Interviewer: How can a nanobody grip a small domain whose exposed sheet mixes greasy side chains with polar groups that give up water only at a cost? That is the problem posed by this HMA domain-containing protein from rosids.

The target sequence: MKQKIVIKVQMNCQKCRTKALKVVASANGVNFLGLEGDDKDKVVVIGDGMDAVKLINCLRKKVGHSDIISLGEVEAK

The starting nanobody: QVQLQESGGGSVQAGGSLRLSCVASGSTSSILQLDWYRQAPGKQRELVAGIDSFGVTIYGDFVKGRFTISRDNAKNTVYLQMDSLKPEDTAVYYCAAWSGSYGYRIYQYWGHGTQVTVSS

Co-folded model of the target and the binder:
């Protein structure tokens, strides 16, 4: 059973966006990552067994102000 | 939609190397991320590596720097360079694609798989 997490991250530059993706890529359980939104300020993460609290704390420390917008479950096809 | 065809599997001795390739066709402009998964008999399918449209890579914990994923966007091809192979790496390796829209629906498509056998 996979989780989908959408996190709004305050990031104003390409380096910040790349860093956010790298932070997510290093977390346990991540299967999918990407950026969404008009300003590319929402990180979309899909995975299994992820620790959403640890992930957002890591983004807050390394990238910038971050809030979880959405948590849900995703069925594999 | 998206079709995936793997190649490059085979048999190799422990410590050896193999390079897998996967060609994507169909609705390739909607591909958000390309992956390699593996499944050994009686075990669950597990992520080996993934690479998104920004070039950011994900690796399974067991990889420990031994495998490298890369892609050639012009050829719609993803590669898996596997070095320092161990018998535990024996499995069917599947190419997979995440396709769709981040703000709507995201689907996962699978290739047919290619066998990798590592003998001690």
């Amino acid at each position: 059973m996979k989780q989908k997490i959408v996190i709004k991250v305050q990031m104003n530059c390409q380096k910040c966006r790349t860093k956010a993706l790298k932070v997510v890529a290093s977390a346990n359980g991540v299967n999918f990552l990407g950026l969404e939104g008009d300003d590319k300020d929402k990180v979309v993460v899909i995975g299994d067994g992820m620790d959403a609290v640890k992930l957002i704390n890591c983004l807050r420390k390394k990238v910038g102000h971050s809030d979880i917008i959405s948590l849900g479950e995703v069925e594999a096809k | 939609q998206v079709q995936l065809q793997e190649s490059g599997g085979g048999s190799v001795q422990a410590g050896g190397s193999l390079r897998l390739s996967c060609v994507a066709s169909g609705s390739t402009s909607s591909i958000l991320q390309l992956d390699w998964y593996r499944q050994a008999p009686g075990k669950q399918r597990e992520l080996v590596a993934g690479i998104d449209s920004f070039g950011v890579t994900i690796y399974g914990d067991f990889v420990k720097g031994r495998f490298t994923i890369s892609r050639d966007n012009a050829k719609n091809t993803v590669y898996l360079q596997m070095d320092s192979l161990k018998p535990e790496d024996t499995a069917v390796y599947y190419c997979a694609a995440w396709s769709g829209s981040y703000g709507y629906r995201i689907y996962q498509y699978w290739g047919h798989g290619t066998q990798v056998t590592v003998s001690s």

Designer: The structures and binding effects we discuss are model predictions, not experimental findings. Numbering runs sequentially along each chain, without an antibody scheme. The site spans target strands carrying Asn31, Phe32 and Leu33, and a helix carrying Leu21, Lys22 and Ala25. Each candidate is compared with the baseline, the best design so far.

Interviewer: What does mutating the binder's glycine 103 to histidine do, in CDR3?

Designer: It is predicted to be deleterious. Gly103 only grazes target Glu36, and with histidine the model cannot place the binder confidently. A bulky ring may not fit this part of the loop.

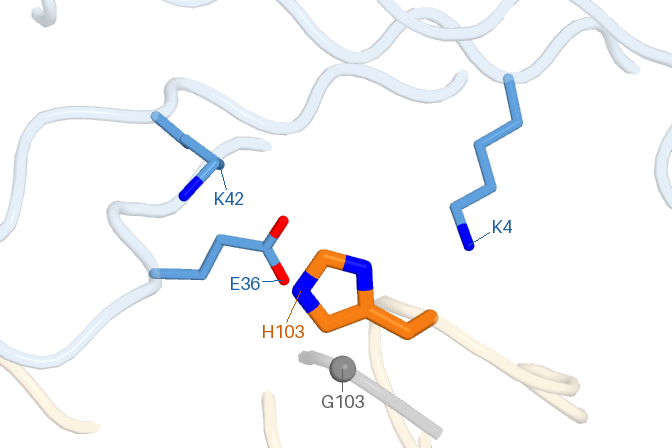
Glycine 103 to histidine near target Lys4, Glu36 and Lys42, with the old side chain gray, the new one orange and target residues blue, as in all close-ups. Each close-up shows one of several predicted models, with close polar atoms joined by dashes; the text counts only contacts that most of the models share.

Interviewer: And isoleucine 58 to tyrosine, in CDR2?

Designer: That candidate is less likely to bind, by the model. Ile58 rests against target Leu33, whereas tyrosine yields no reliable pose. Perhaps the larger ring crowds that spot.

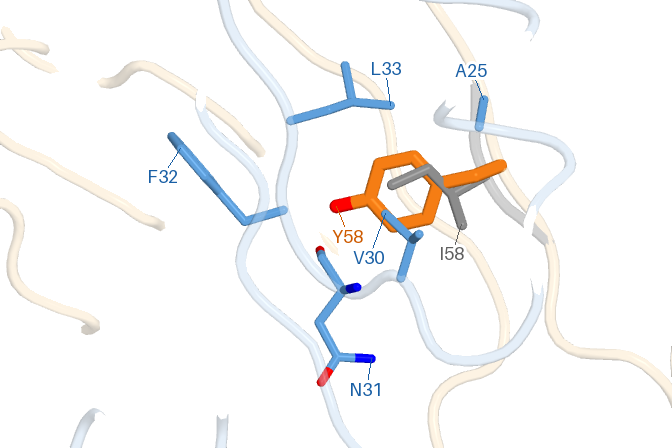
Isoleucine 58 to tyrosine, laid onto the earlier pose, beside target Ala25, Asn31 and Leu33.

Interviewer: What about phenylalanine 54 to leucine together with isoleucine 58 to valine?

Designer: The pair is predicted to be deleterious. Phe54 covers target Leu21 and Leu35, and Ile58 meets target Leu33. Shrinking both leaves the pose uncertain, plausibly through lost hydrophobic packing, though neither mutation can be blamed alone.

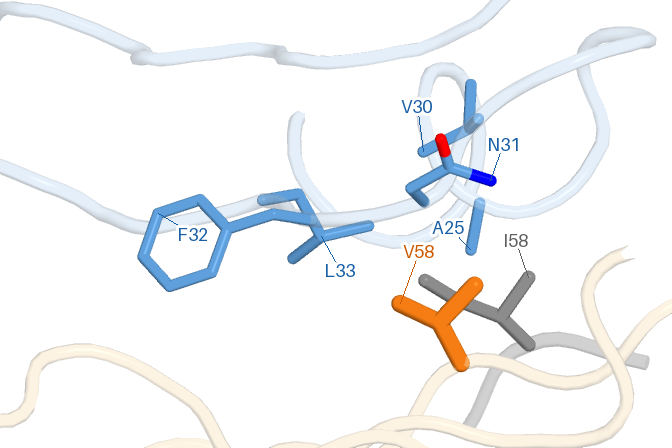
Isoleucine 58 to valine beside target Ala25, Val30 and Leu33.

Interviewer: In CDR1, how does glutamine 33 to valine fare?

Designer: By the model, it makes binding less likely. Gln33 hydrogen-bonds to the backbone of target Asn31 and Leu33 while lying against target Phe32. Valine's side chain cannot make those bonds, which may be why no convincing pose emerges.

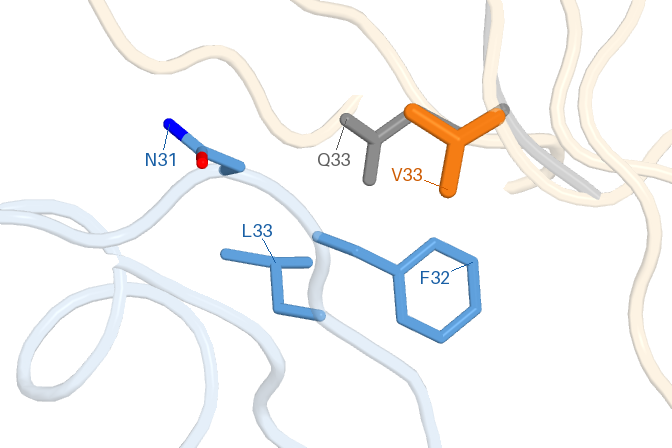
Glutamine 33 to valine, laid onto the earlier pose, with target Asn31, Phe32 and Leu33.

Interviewer: Suppose we combine aspartate 35 to asparagine, in CDR1, with phenylalanine 54 to tyrosine.

Designer: Together they are predicted to be beneficial, and both enter the baseline. Asp35 hardly reaches target Asn31, but Asn35 hydrogen-bonds to its backbone. The binder's framework Tyr37 also gains a hydrogen bond to that residue, and Ile58 now presses against it. Tyr54 keeps the ring's contacts with target Leu21 and Leu35. The new polar network is an appealing explanation, but the two mutations share the credit.

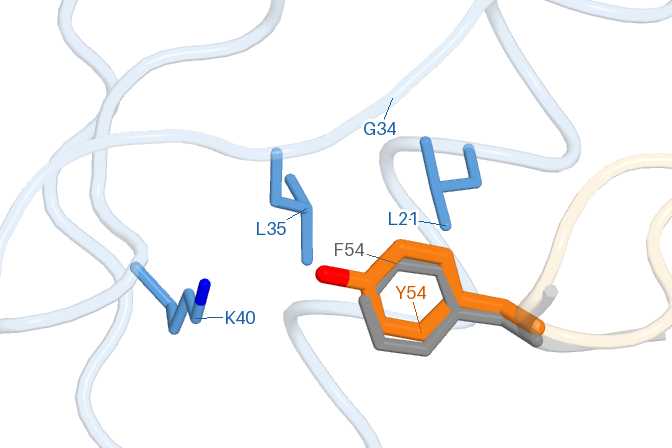
Phenylalanine 54 to tyrosine with target Leu21, Leu35 and Lys40.

Interviewer: What happens with aspartate 52 to leucine, in CDR2?

Designer: The model rates it less likely to bind. Leucine sits against target Leu33 just as aspartate does, while the binder's Val56 loses touch with that residue. Extra hydrophobicity here apparently isn't enough to help.

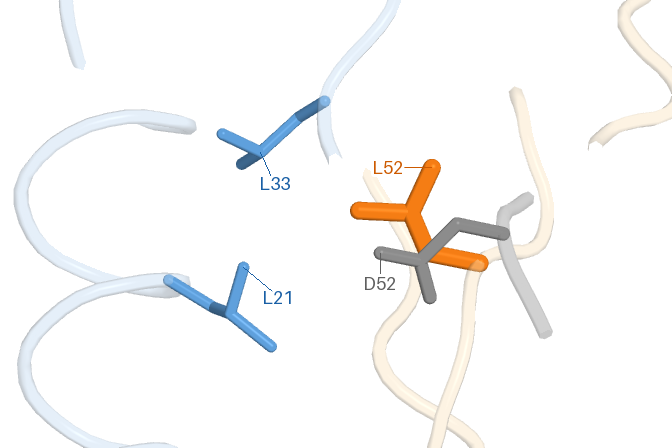
Aspartate 52 to leucine near target Leu21 and Leu33.

Interviewer: And serine 99 to valine, in CDR3?

Designer: This candidate is more likely to bind, by the model, and becomes the baseline. Neither side chain makes lasting contact with the target, so contacts don't explain the gain. Valine might steady the loop's shape.

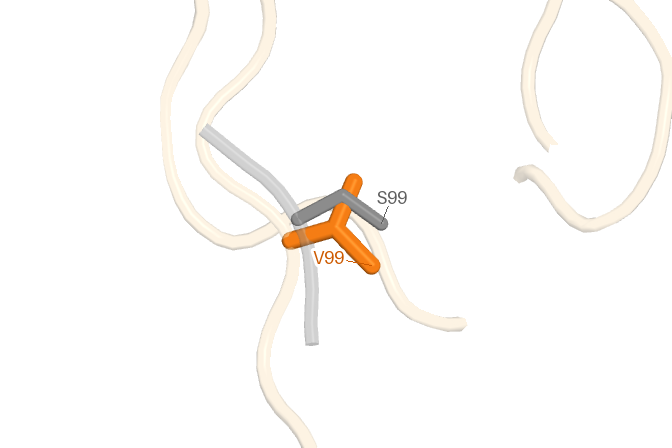
Serine 99 to valine, with no target residue close enough to draw.

Interviewer: How about leucine 32 to phenylalanine, in CDR1?

Designer: It is predicted to be strongly deleterious. The binder's Leu32 nestles against target Phe32, and the mutation leaves no trustworthy pose. Aromatic rings can pair well, but this space may be too tight for another.

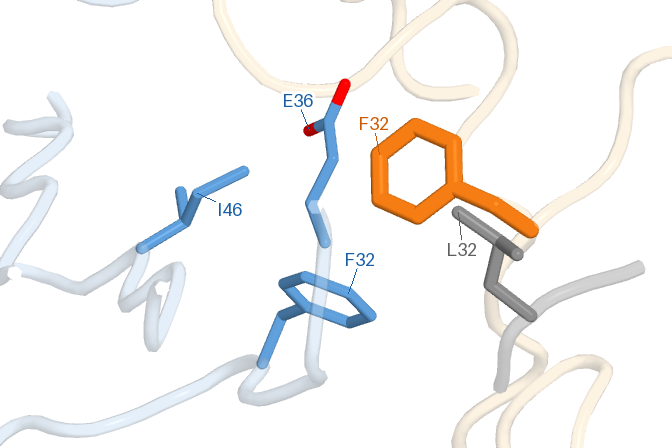
Leucine 32 to phenylalanine with target Phe32, Glu36 and Ile46.

Interviewer: What comes of aspartate 52 to asparagine?

Designer: The candidate is far more likely to bind, by the model, so Asn52 joins the baseline. Where aspartate merely leans on target Leu33, asparagine hydrogen-bonds to its backbone. The binder's Val56 also trades target Leu33 for Lys22. An amide can donate a hydrogen bond without burying a charge, a combination neither aspartate nor leucine offers, and that probably matters here.

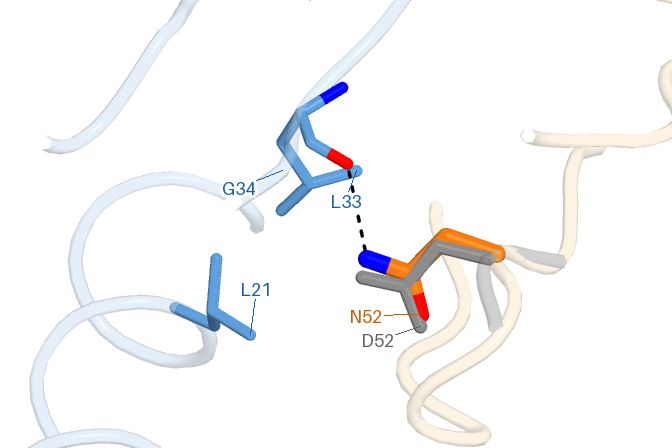
Aspartate 52 to asparagine with target Leu21, Leu33 and Gly34.

Interviewer: Nearby in CDR2, what does valine 56 to glycine do?

Designer: Binding becomes much less likely, by the model. Val56 lies against Leu21 and Lys22 on the target helix, and with glycine the placement is uncertain. Removing the side chain presumably costs that packing and loosens the loop.

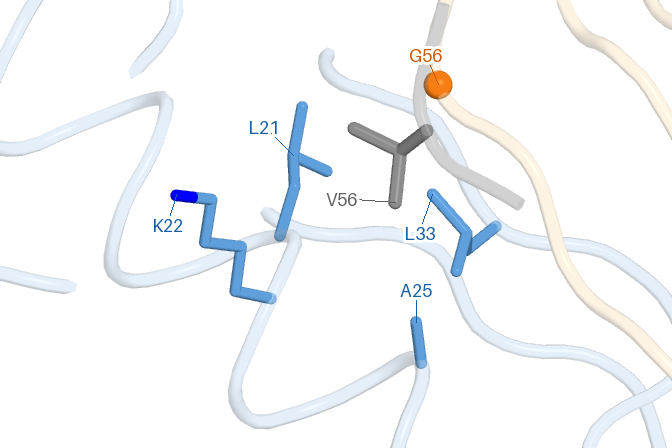
Valine 56 to glycine near target Leu21, Lys22 and Ala25.

Interviewer: And asparagine 35 to glutamine?

Designer: That mutation is predicted to be deleterious. Glutamine only brushes target Asn31, losing the backbone bond, and the binder's Tyr37 loses its bond too. Val56 regains contact with target Leu33, evidently without compensating. The same amide on a longer arm seems to miss its partner.

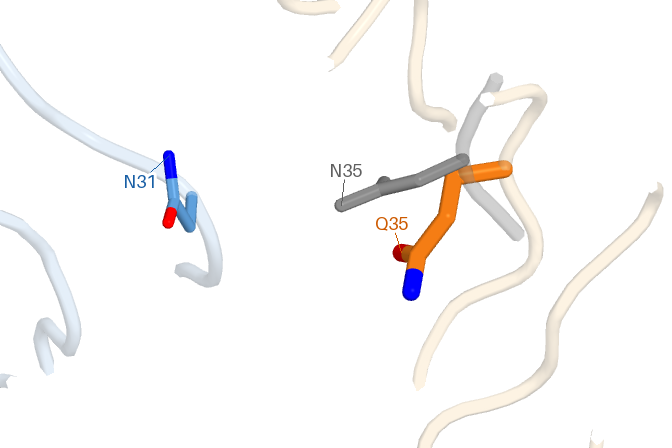
Asparagine 35 to glutamine beside target Asn31.

Interviewer: What about asparagine 35 to histidine?

Designer: The predicted effect is strongly deleterious. Histidine keeps the hydrogen bond to the backbone of target Asn31, yet the bond from binder Tyr37 disappears. Of the residues tried here, only asparagine supports both, suggesting that a close fit matters. These contacts don't explain why histidine costs more than glutamine.

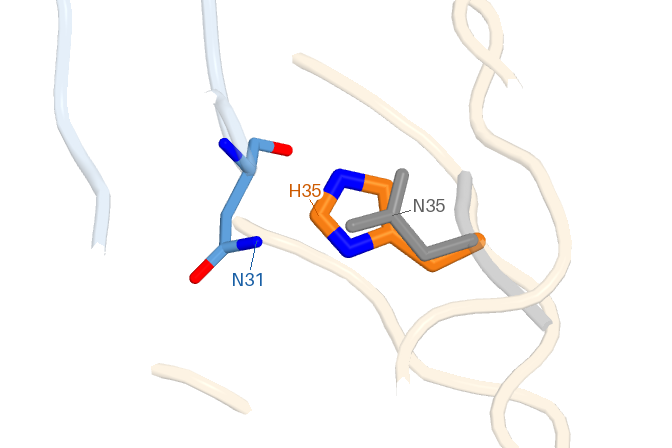
Asparagine 35 to histidine beside target Asn31.

Interviewer: How does leucine 34 to methionine fare, in CDR1?

Designer: It is predicted to be neutral, so the baseline keeps leucine. Neither residue consistently touches the target. This position probably faces the nanobody's core, where a similar hydrophobic side chain can serve.

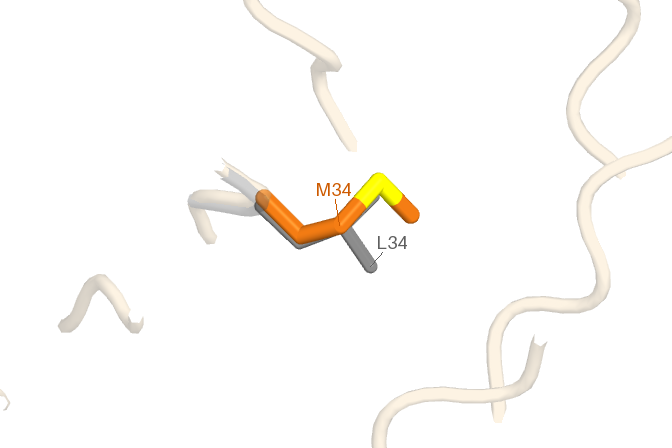
Leucine 34 to methionine, with no target residue near enough to show.

Interviewer: And glutamine 33 to arginine?

Designer: That candidate is far less likely to bind, by the model, and has no dependable pose. Arginine can donate hydrogen bonds, but it is long and charged. Taken with valine, this suggests that reaching the backbone of target Asn31 and Leu33 calls for glutamine's particular length and amide.

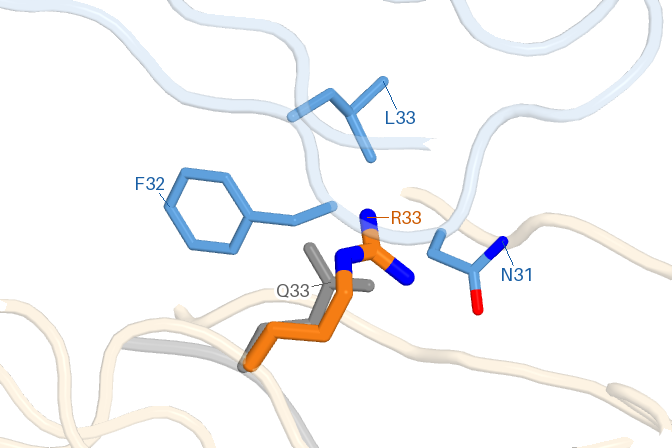
Glutamine 33 to arginine, laid onto the earlier pose, with target Asn31, Phe32 and Leu33.

Interviewer: What does glycine 103 to serine do?

Designer: The candidate is about as likely to bind as the baseline, by the model, so glycine stays. Serine turns a glancing contact with target Glu36 into a hydrogen bond, but water may satisfy these groups equally well. Its small size could explain why it is tolerated where histidine is not.

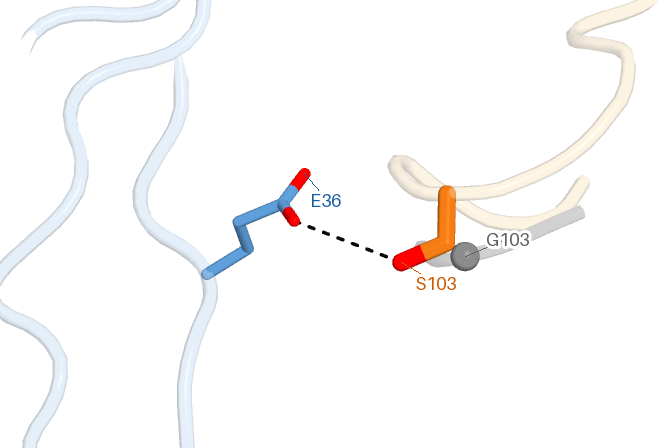
Glycine 103 to serine beside target Glu36.

Interviewer: And tyrosine 102 to glutamate, in CDR3?

Designer: It is predicted to be neutral, and tyrosine is retained. Tyr102 spreads across target Phe32, Gly34, Leu35, Glu36 and Val44, while glutamate holds no steady contact. The contacts don't explain why so little changes, which cautions against equating a broad footprint with importance.

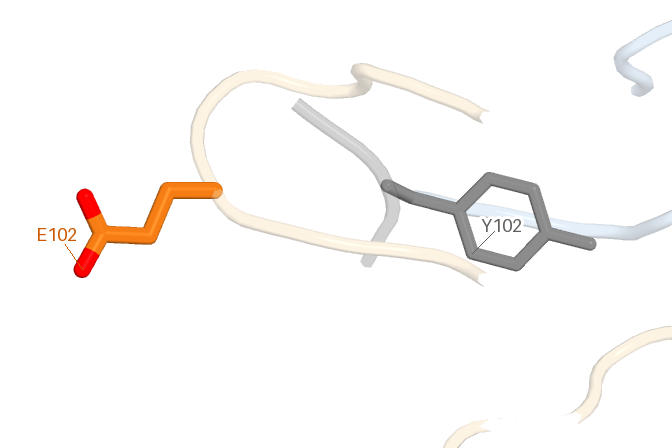
Tyrosine 102 to glutamate, with the old binder laid onto the new pose and no target residue close enough to draw.

Interviewer: Which design comes out best overall?

Designer: The one carrying aspartate 35 to asparagine, aspartate 52 to asparagine, phenylalanine 54 to tyrosine and serine 99 to valine. By the model, it is far more likely to bind than the starting nanobody, and its interface is predicted with confidence.

Its sequence: QVQLQESGGGSVQAGGSLRLSCVASGSTSSILQLNWYRQAPGKQRELVAGINSYGVTIYGDFVKGRFTISRDNAKNTVYLQMDSLKPEDTAVYYCAAWVGSYGYRIYQYWGHGTQVTVSS

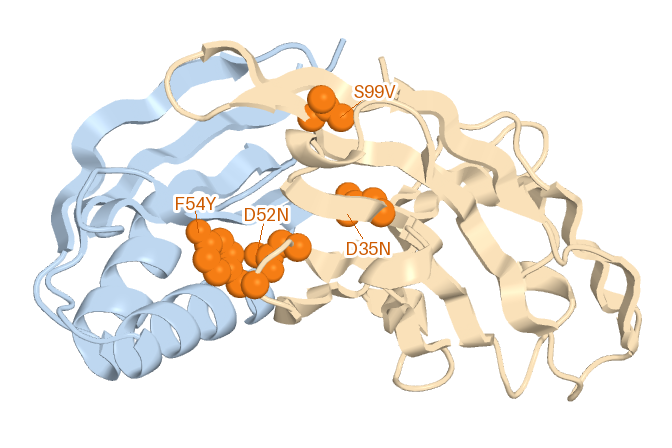
The whole final complex, with the target pale blue, the binder pale orange and side chains that differ from the start as orange spheres.

Interviewer: So what does this target want from a binder?

Designer: The predictions favor neutral amides of matching length along the target's backbone at Asn31 and Leu33. The binder supplies Gln33, Asn35 and Asn52, with Tyr37 adding a hydrogen bond to target Asn31.

Around them, the predictions favor well-fitted hydrophobic side chains. Binder Leu32 meets target Phe32, as do Trp98 and Ile106, though those two are untested. Binder Tyr54 covers target Leu21 and Leu35, Val56 meets the helix, and Ile58 bridges helix and strand. Binder Val99 is preferred without steady target contact, while Tyr102 appears replaceable.

In the binder, they argue against charge at 33 or 52, purely hydrophobic replacements for those amides, larger side chains at 35, bulky rings at 32, 58 or 103, and stripping the side chain from 56.